# Editing a nanobody against a PhnB protein

The surface this nanobody covers is a stretch of β-strands rich in methionines and aromatic side chains, bordered by a helical segment and loops. It belongs to an actinomycete PhnB protein, annotated as a putative DNA-binding 3-demethylubiquinone-9 3-methyltransferase domain protein. Every structure and binding effect described here is computed, not measured.

Target sequence: MRARRRVPPGAAGRHRPAPPPEEARMSVRLNPYLHFESTGREALEFYRSVLGGELQIMTFGDMGAEGPVPPPEGVMHGYLETPDGFVLMASDGEPGREAGAPTGISVSLSGDDPGKLGGWFTALAEGGTIDVPFEKQMWGDLFGQVTDRFGVRWLGNAADPQA

Starting nanobody: QVQLQESGGGLVQPGGSLRLSCSASGSGFIILAIGWYRQALGKQRELVANIDFNYFKIYIDSVKGRFTISRDNAKNMVYLQMNSLKPEDTAVYFCNAFAMSAERPSELYAYWGQGTQVTVSS

Computed backbone of the complex, before any changes:
Amino acid sequence: MRARRRVPPGAAGRHRPAPPPEEARMSVRLNPYLHFESTGREALEFYRSVLGGELQIMTFGDMGAEGPVPPPEGVMHGYLETPDGFVLMASDGEPGREAGAPTGISVSLSGDDPGKLGGWFTALAEGGTIDVPFEKQMWGDLFGQVTDRFGVRWLGNAADPQA
Amino acid sequence: QVQLQESGGGLVQPGGSLRLSCSASGSGFIILAIGWYRQALGKQRELVANIDFNYFKIYIDSVKGRFTISRDNAKNMVYLQMNSLKPEDTAVYFCNAFAMSAERPSELYAYWGQGTQVTVSS
Repeated sequence: MRARRRVPPGAAGRHRPAPPPEEARMSVRLNPYLHFESTGREALEFYRSVLGGELQIMTFGDMGAEGPVPPPEGVMHGYLETPDGFVLMASDGEPGREAGAPTGISVSLSGDDPGKLGGWFTALAEGGTIDVPFEKQMWGDLFGQVTDRFGVRWLGNAADPQA
Repeated sequence: QVQLQESGGGLVQPGGSLRLSCSASGSGFIILAIGWYRQALGKQRELVANIDFNYFKIYIDSVKGRFTISRDNAKNMVYLQMNSLKPEDTAVYFCNAFAMSAERPSELYAYWGQGTQVTVSS
């Protein structure tokens, strides 16, 4: 497979009085990278079922693994991009073979559409544990916390337009 | 784009050792896995070893225990230490990388070096 060539930036500073000097910047991204012992595909498929979007998975078998370590079906790299522009990435089997979901981190979903966030929260809670129910708080927002069935912790916060 | 350059091939007697090196350079990509394939005369290119960004290593069975892949991030280098070489290891060895575009992370690309010859003479 050949590398894709980028189109060069357009010309700036044509003959005009005072063009802005802004150069094109490389984009930056921030997204969760989730590590699973063996359930990375199932987790990513679950998150796609909740959040929607496009899921791409490269397995250890795609890299030539024949098993049993690493299992060929294991996720070497998975990528989910949702219609809302969220990105989740994941893999099976991290260095040191740490088990379980990360601790001390929650993935936060927030916005101003209580119906949408409530729907996402309810769906993420399927088979998991609701730590704080998604309900109106004293400050006016709807807020909840859930640990999903794969052990990933989520926060939901929705601005309530009635507040 | 990613550019890969191999070195360290050569002629060696059976039972000998060689160390292959691959330098990786480029911007705008995240290297997810990098490693080595080989192609013997008249045969298809085959995986030898890969190391991913989490340092997980994959070897084909015929080289396990004899070959070791390693990575030096400070030098942007990947190495294949090849011990106990056999005539069957004679091939052109290619460095290969799987990379994710920073701009379009859903797209994965494969990059290849030009190859370095390893010959294990009988």

Residues are numbered sequentially along each chain, not by an antibody scheme. All edits are in the binder, and each design is compared with the template, the best design so far.

## 1. A110S

A110, in CDR3, has no steady contact with the target. Does A110S tighten or loosen predicted binding?

Seemingly neither. The pose shifts, but serine also finds no lasting partner, which probably leaves its hydroxyl with little to contribute. The template stays.

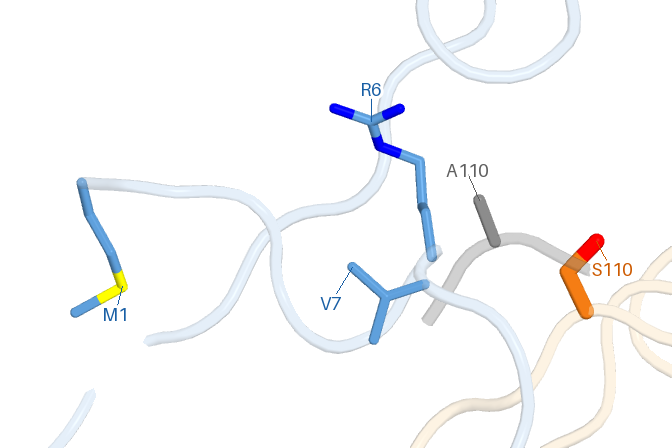
A110S beside target M1, R6 and V7, with the old side chain gray, the new one orange and target residues blue. Each close-up shows one of several predicted models, with close polar atoms joined by dashes; the description keeps to bonds found in a majority of the models.

## 2. F53W and N54I

In CDR2, F53 rests against target Y33, while N54 grazes target H35 and S91. Do F53W and N54I undermine what the template does well?

Yes, predicted binding weakens, and no reliable pose emerges. Tryptophan may be too bulky, or isoleucine may suit polar neighbours poorly; the pair cannot be separated. Both are dropped.

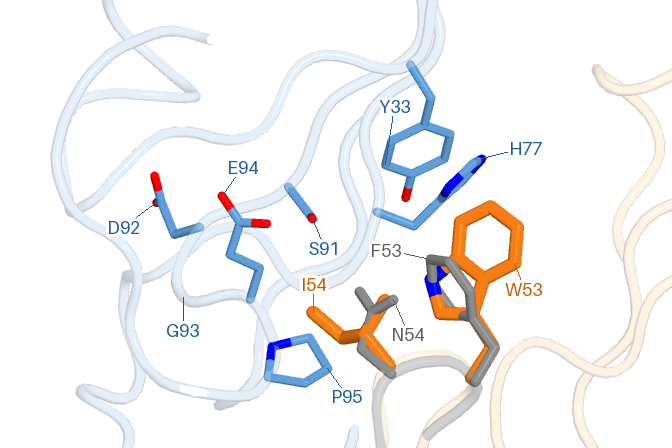
F53W and N54I laid onto the template's pose, near target Y33, H77 and S91.

## 3. N50L and M100I

N50 in CDR2 contacts target M63, and M100 in CDR3 contacts target M89. Which bin fits N50L with M100I: stronger binder, weaker binder or no change?

No change is predicted. Both nonpolar replacements keep their methionine partners. In a shifted pose, binder N54 gains a hydrogen bond to target H35 while binder A33 leaves target M63, perhaps an even trade. The template stands.

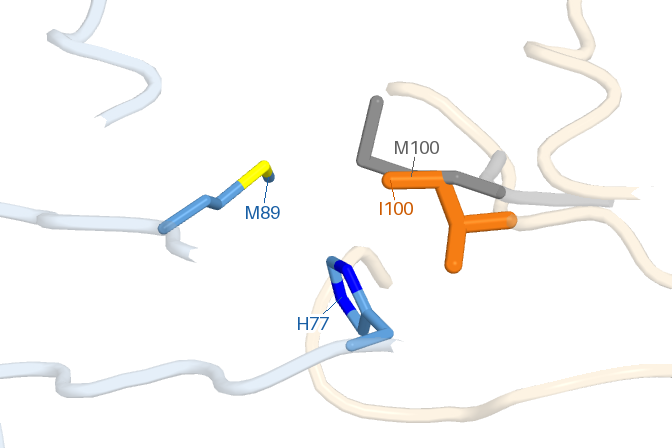
M100I near target H77 and M89, with the old binder laid onto the new pose.

## 4. I58P

I58, in CDR2, nestles against target M63, A65 and P70. After I58P, does predicted binding go down?

Yes, it goes down, and the model cannot place the binder confidently. Proline lacks isoleucine's reach and constrains the backbone, either of which could disturb this nonpolar contact. I58 stays.

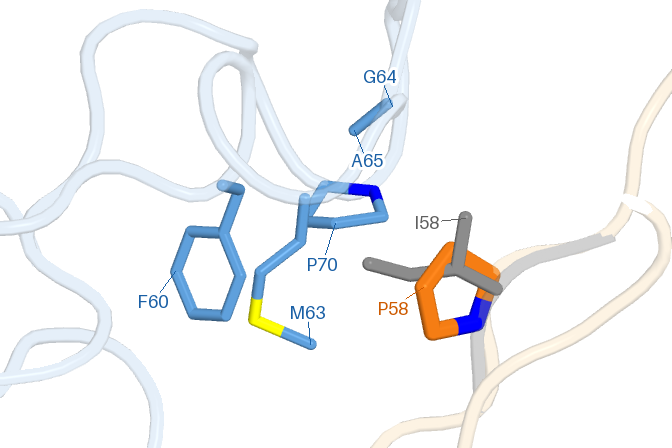
I58P laid onto the template's pose, near target M63, A65 and P70.

## 5. S106R

S106, in CDR3, lies against target Y79. Is S106R positive, negative or null for predicted affinity?

Null, most likely. Arginine keeps the Y79 contact and forms a salt bridge with target E54, but the pose moves and binder E103 loses its backbone hydrogen bond to target R29. Gain and loss may cancel, and the edit is not kept.

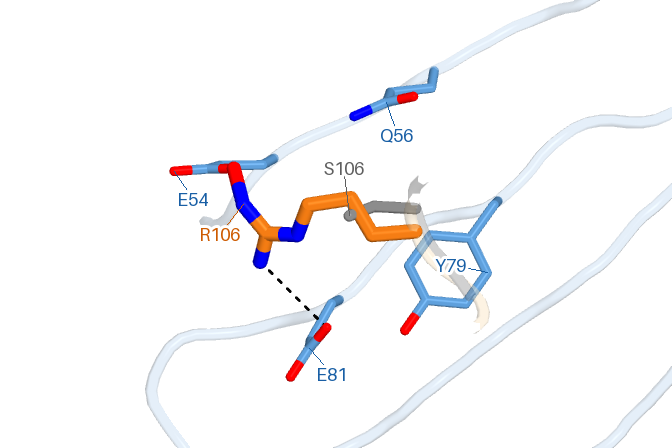
S106R with target E54, Q56, Y79 and E81.

## 6. F53Y and F56Y

F53 meets target Y33, and F56, also in CDR2, meets target F60 and P70. With F53Y and F56Y, is modelled binding tightened or loosened?

Loosened, by the look of it, with no dependable pose. Each ring gains a hydroxyl, which can be costly to bury without a partner, though either edit could be responsible. The template is unchanged.

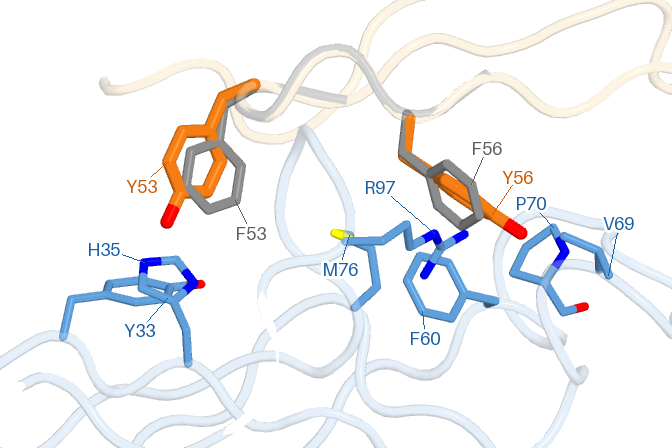
F53Y and F56Y laid onto the template's pose, near target Y33, F60 and P70.

## 7. N54Q

Binder N54 only brushes target H35 and S91. Does N54Q undermine the template's predicted grip?

No, it keeps pace. The longer amide hydrogen-bonds to S91 in a shifted pose, but that bond may merely replace one made to water. The template keeps N54.

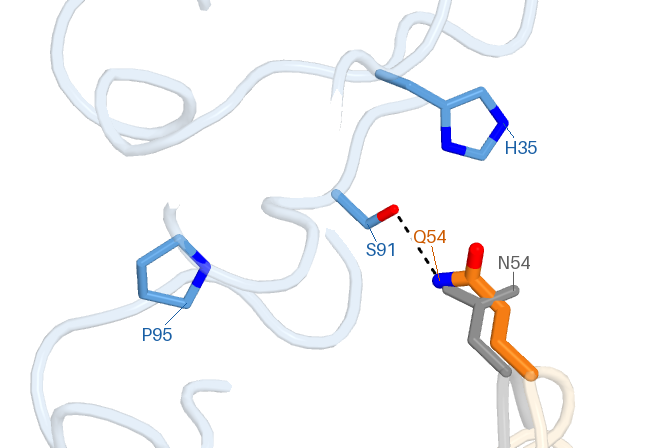
N54Q with target H35, S91 and P95.

## 8. F56L

Binder F56 leans on target F60 and P70. Does F56L belong with stronger binders, weaker binders or no change?

It is predicted to be a much stronger binder. Leucine keeps both partners and also reaches target E94, while binder A33 loses target M63 as the pose adjusts. A smaller, branched hydrophobe plausibly fits here better than a flat ring. This design becomes the template.

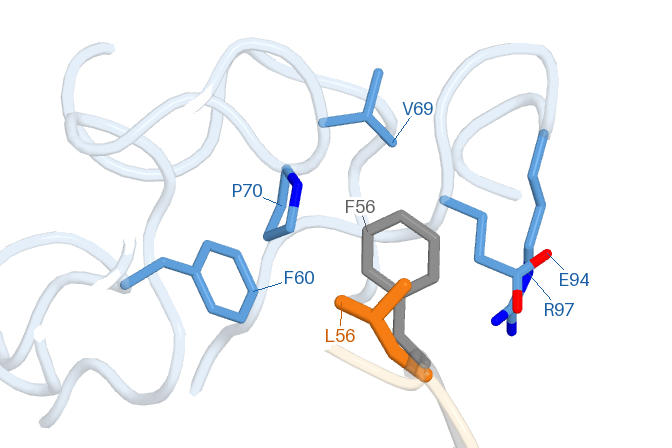
F56L with target F60, P70 and E94.

## 9. Y55G and E107D

Neither Y55 in CDR2 nor E107 in CDR3 touches the target steadily. After Y55G and E107D, does predicted binding fall?

Yes, sharply. G55 just brushes target E94, and D107 target Q56. The pose shifts: binder A33 trades target M76 for M63, binder D52 meets M76, and binder N50 replaces binder Y37 in hydrogen-bonding to the M63 backbone. These exchanges do not clearly explain the loss or single out an edit. The pair is discarded.

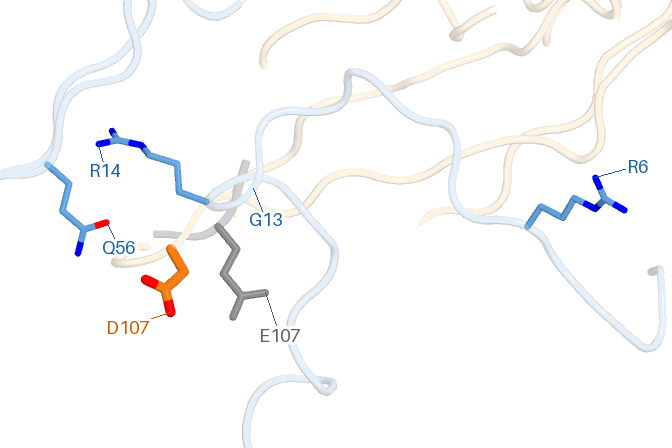
E107D with target R6, R14 and Q56.

## 10. Y55G and E103R

Y55 has no steady partner, while E103 in CDR3 makes a backbone hydrogen bond to target R29. How do Y55G and E103R rate for predicted affinity: positive, negative or null?

Positive, most likely. The pose shifts, but G55 still has no steady partner and R103 keeps the backbone bond, so the contacts leave the gain unexplained, and neither edit can claim it alone. Both enter the template. Since Y55G is tolerated here, suspicion for the previous loss leans toward E107D.

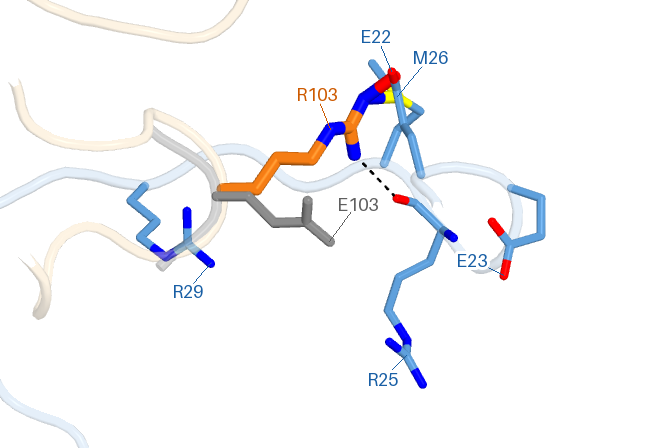
E103R with target E22, E23 and R29.

## 11. L108F

L108, in CDR3, sits against target M58 and forms a backbone-to-backbone hydrogen bond with target V7. Does L108F tighten or loosen computed binding?

It appears to loosen it greatly. The pose changes, and phenylalanine contacts target H77 in place of both former partners. The ring probably cannot fit where leucine does. L108 stays.

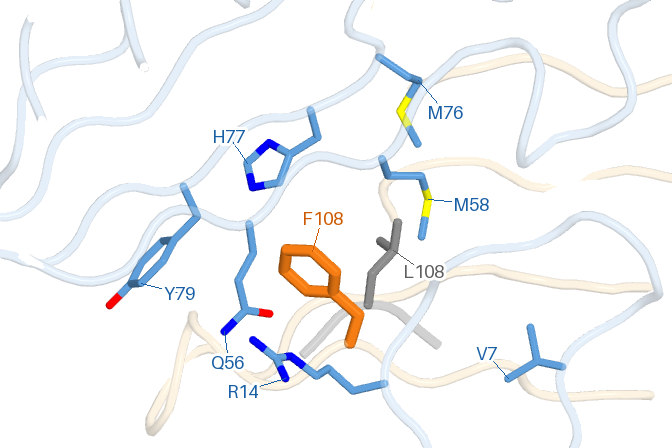
L108F with target V7, M58 and H77.

## 12. E107Q

In the current template, E107 lies against target R6. Does E107Q undermine that design?

Yes, severely in the prediction, and no convincing pose remains. Glutamine keeps the length but removes the negative charge beside an arginine-rich stretch of the target. Aspartate keeps the charge yet also appears in a much weaker design, so reach may matter too. E107 is retained.

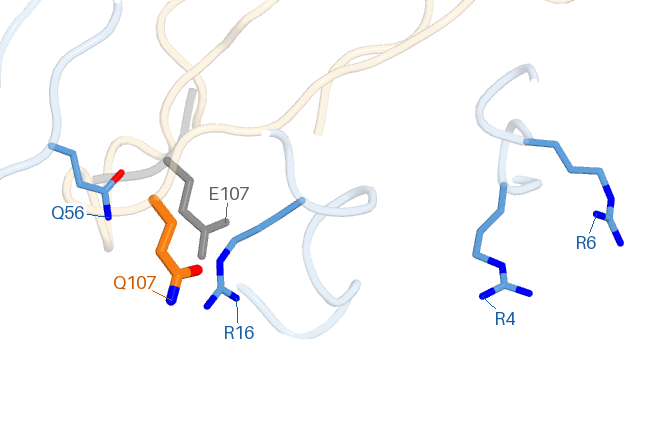
E107Q with target R4, R6, R16 and Q56.

## 13. D52T

D52, in CDR2, makes only glancing contact with target F60. Where does D52T sort: stronger binder, weaker binder or no change?

Stronger binder, as modelled. Threonine lightly touches target F60 and M76, and binder F53 gains target H35. Binder S106 loses a backbone hydrogen bond to target Q56, and binder Y109 leaves target R4. Removing a charge beside nonpolar side chains may outweigh those losses. D52T joins the template.

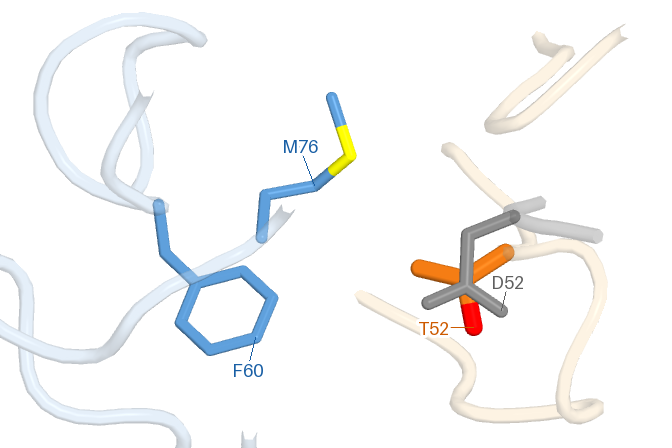
D52T with target F60 and M76.

## 14. I58R

Binder I58 now touches target F60, M63, A65 and P70. After I58R, does predicted binding drop?

Yes, steeply. Arginine loses M63 and keeps the rest. In the shifted pose, binder L108 gains target H77, but binder N50 also leaves M63, and binder I60 and D61 let go of target E66. A long, charged side chain probably suits this nonpolar patch poorly. The template stands.

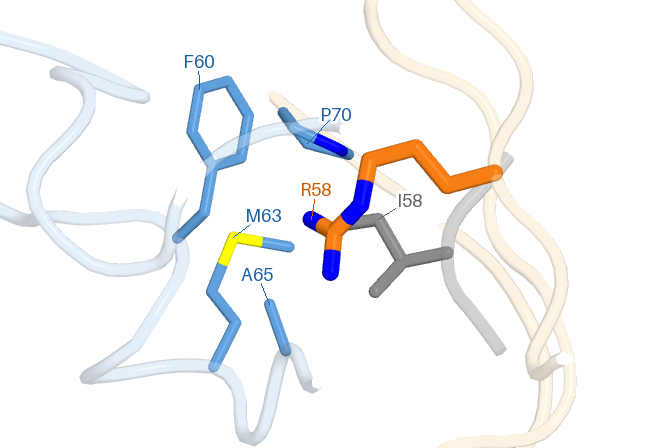
I58R with target F60, M63, A65 and P70.

## 15. N50R and I58V

Binder N50 and I58 both contact target M63, with I58 also meeting F60, A65 and P70. Are N50R and I58V together positive, negative or null for predicted affinity?

Strongly negative, most likely, with no trustworthy pose. Arginine brings bulk and charge beside M63, while valine shortens a well-connected side chain. Either could be responsible, and neither is kept.

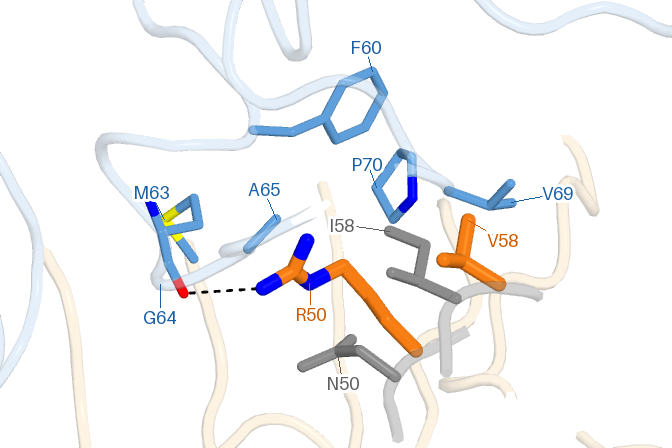
N50R and I58V with target F60, M63, A65 and P70.

## What the target wants

The best design is design 13, carrying D52T, Y55G, F56L and E103R. It is predicted to bind far better than the start, with a confidently modelled interface.

Final sequence: QVQLQESGGGLVQPGGSLRLSCSASGSGFIILAIGWYRQALGKQRELVANITFNGLKIYIDSVKGRFTISRDNAKNMVYLQMNSLKPEDTAVYFCNAFAMSARRPSELYAYWGQGTQVTVSS

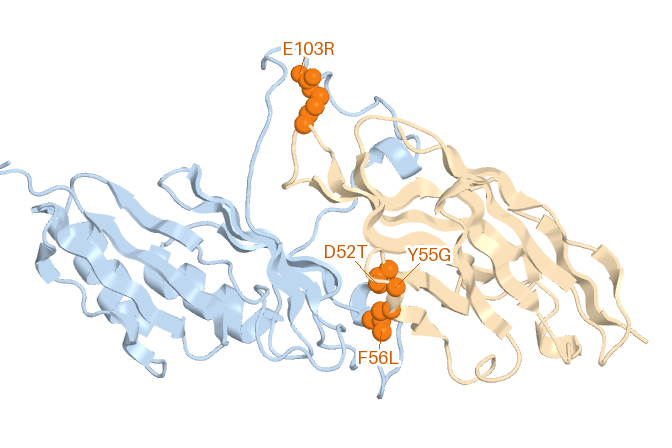
The final complex, with the target pale blue, the binder pale orange and the side chains that differ from the start as orange spheres.

The predictions favor aliphatic side chains on the target's nonpolar surface: binder L56 against F60 and P70, I58 against those residues plus M63 and A65, and L108 against M58. Uncharged T52 is preferred to aspartate nearby. Binder F53 covers target Y33 and H35, F98 meets target M58, M63 and M76, and M100 meets target M89, where isoleucine is tolerated alongside N50L.

Modelled hydrogen bonds join binder Y37 to the target's M63 backbone, N54 to target S91, the D61 backbone to target E66, and the A102 and R103 backbones to target R29. The predictions also favor keeping glutamate at binder position 107, and G55 with R103 as a pair.

They disfavor aromatic rings at binder positions 56 and 108, proline or arginine at 58, and glutamine at 107. The paired edits that enlarge F53, and N50R with I58V, also fare poorly. An added polar contact, as with N54Q or S106R, does not by itself improve predicted binding.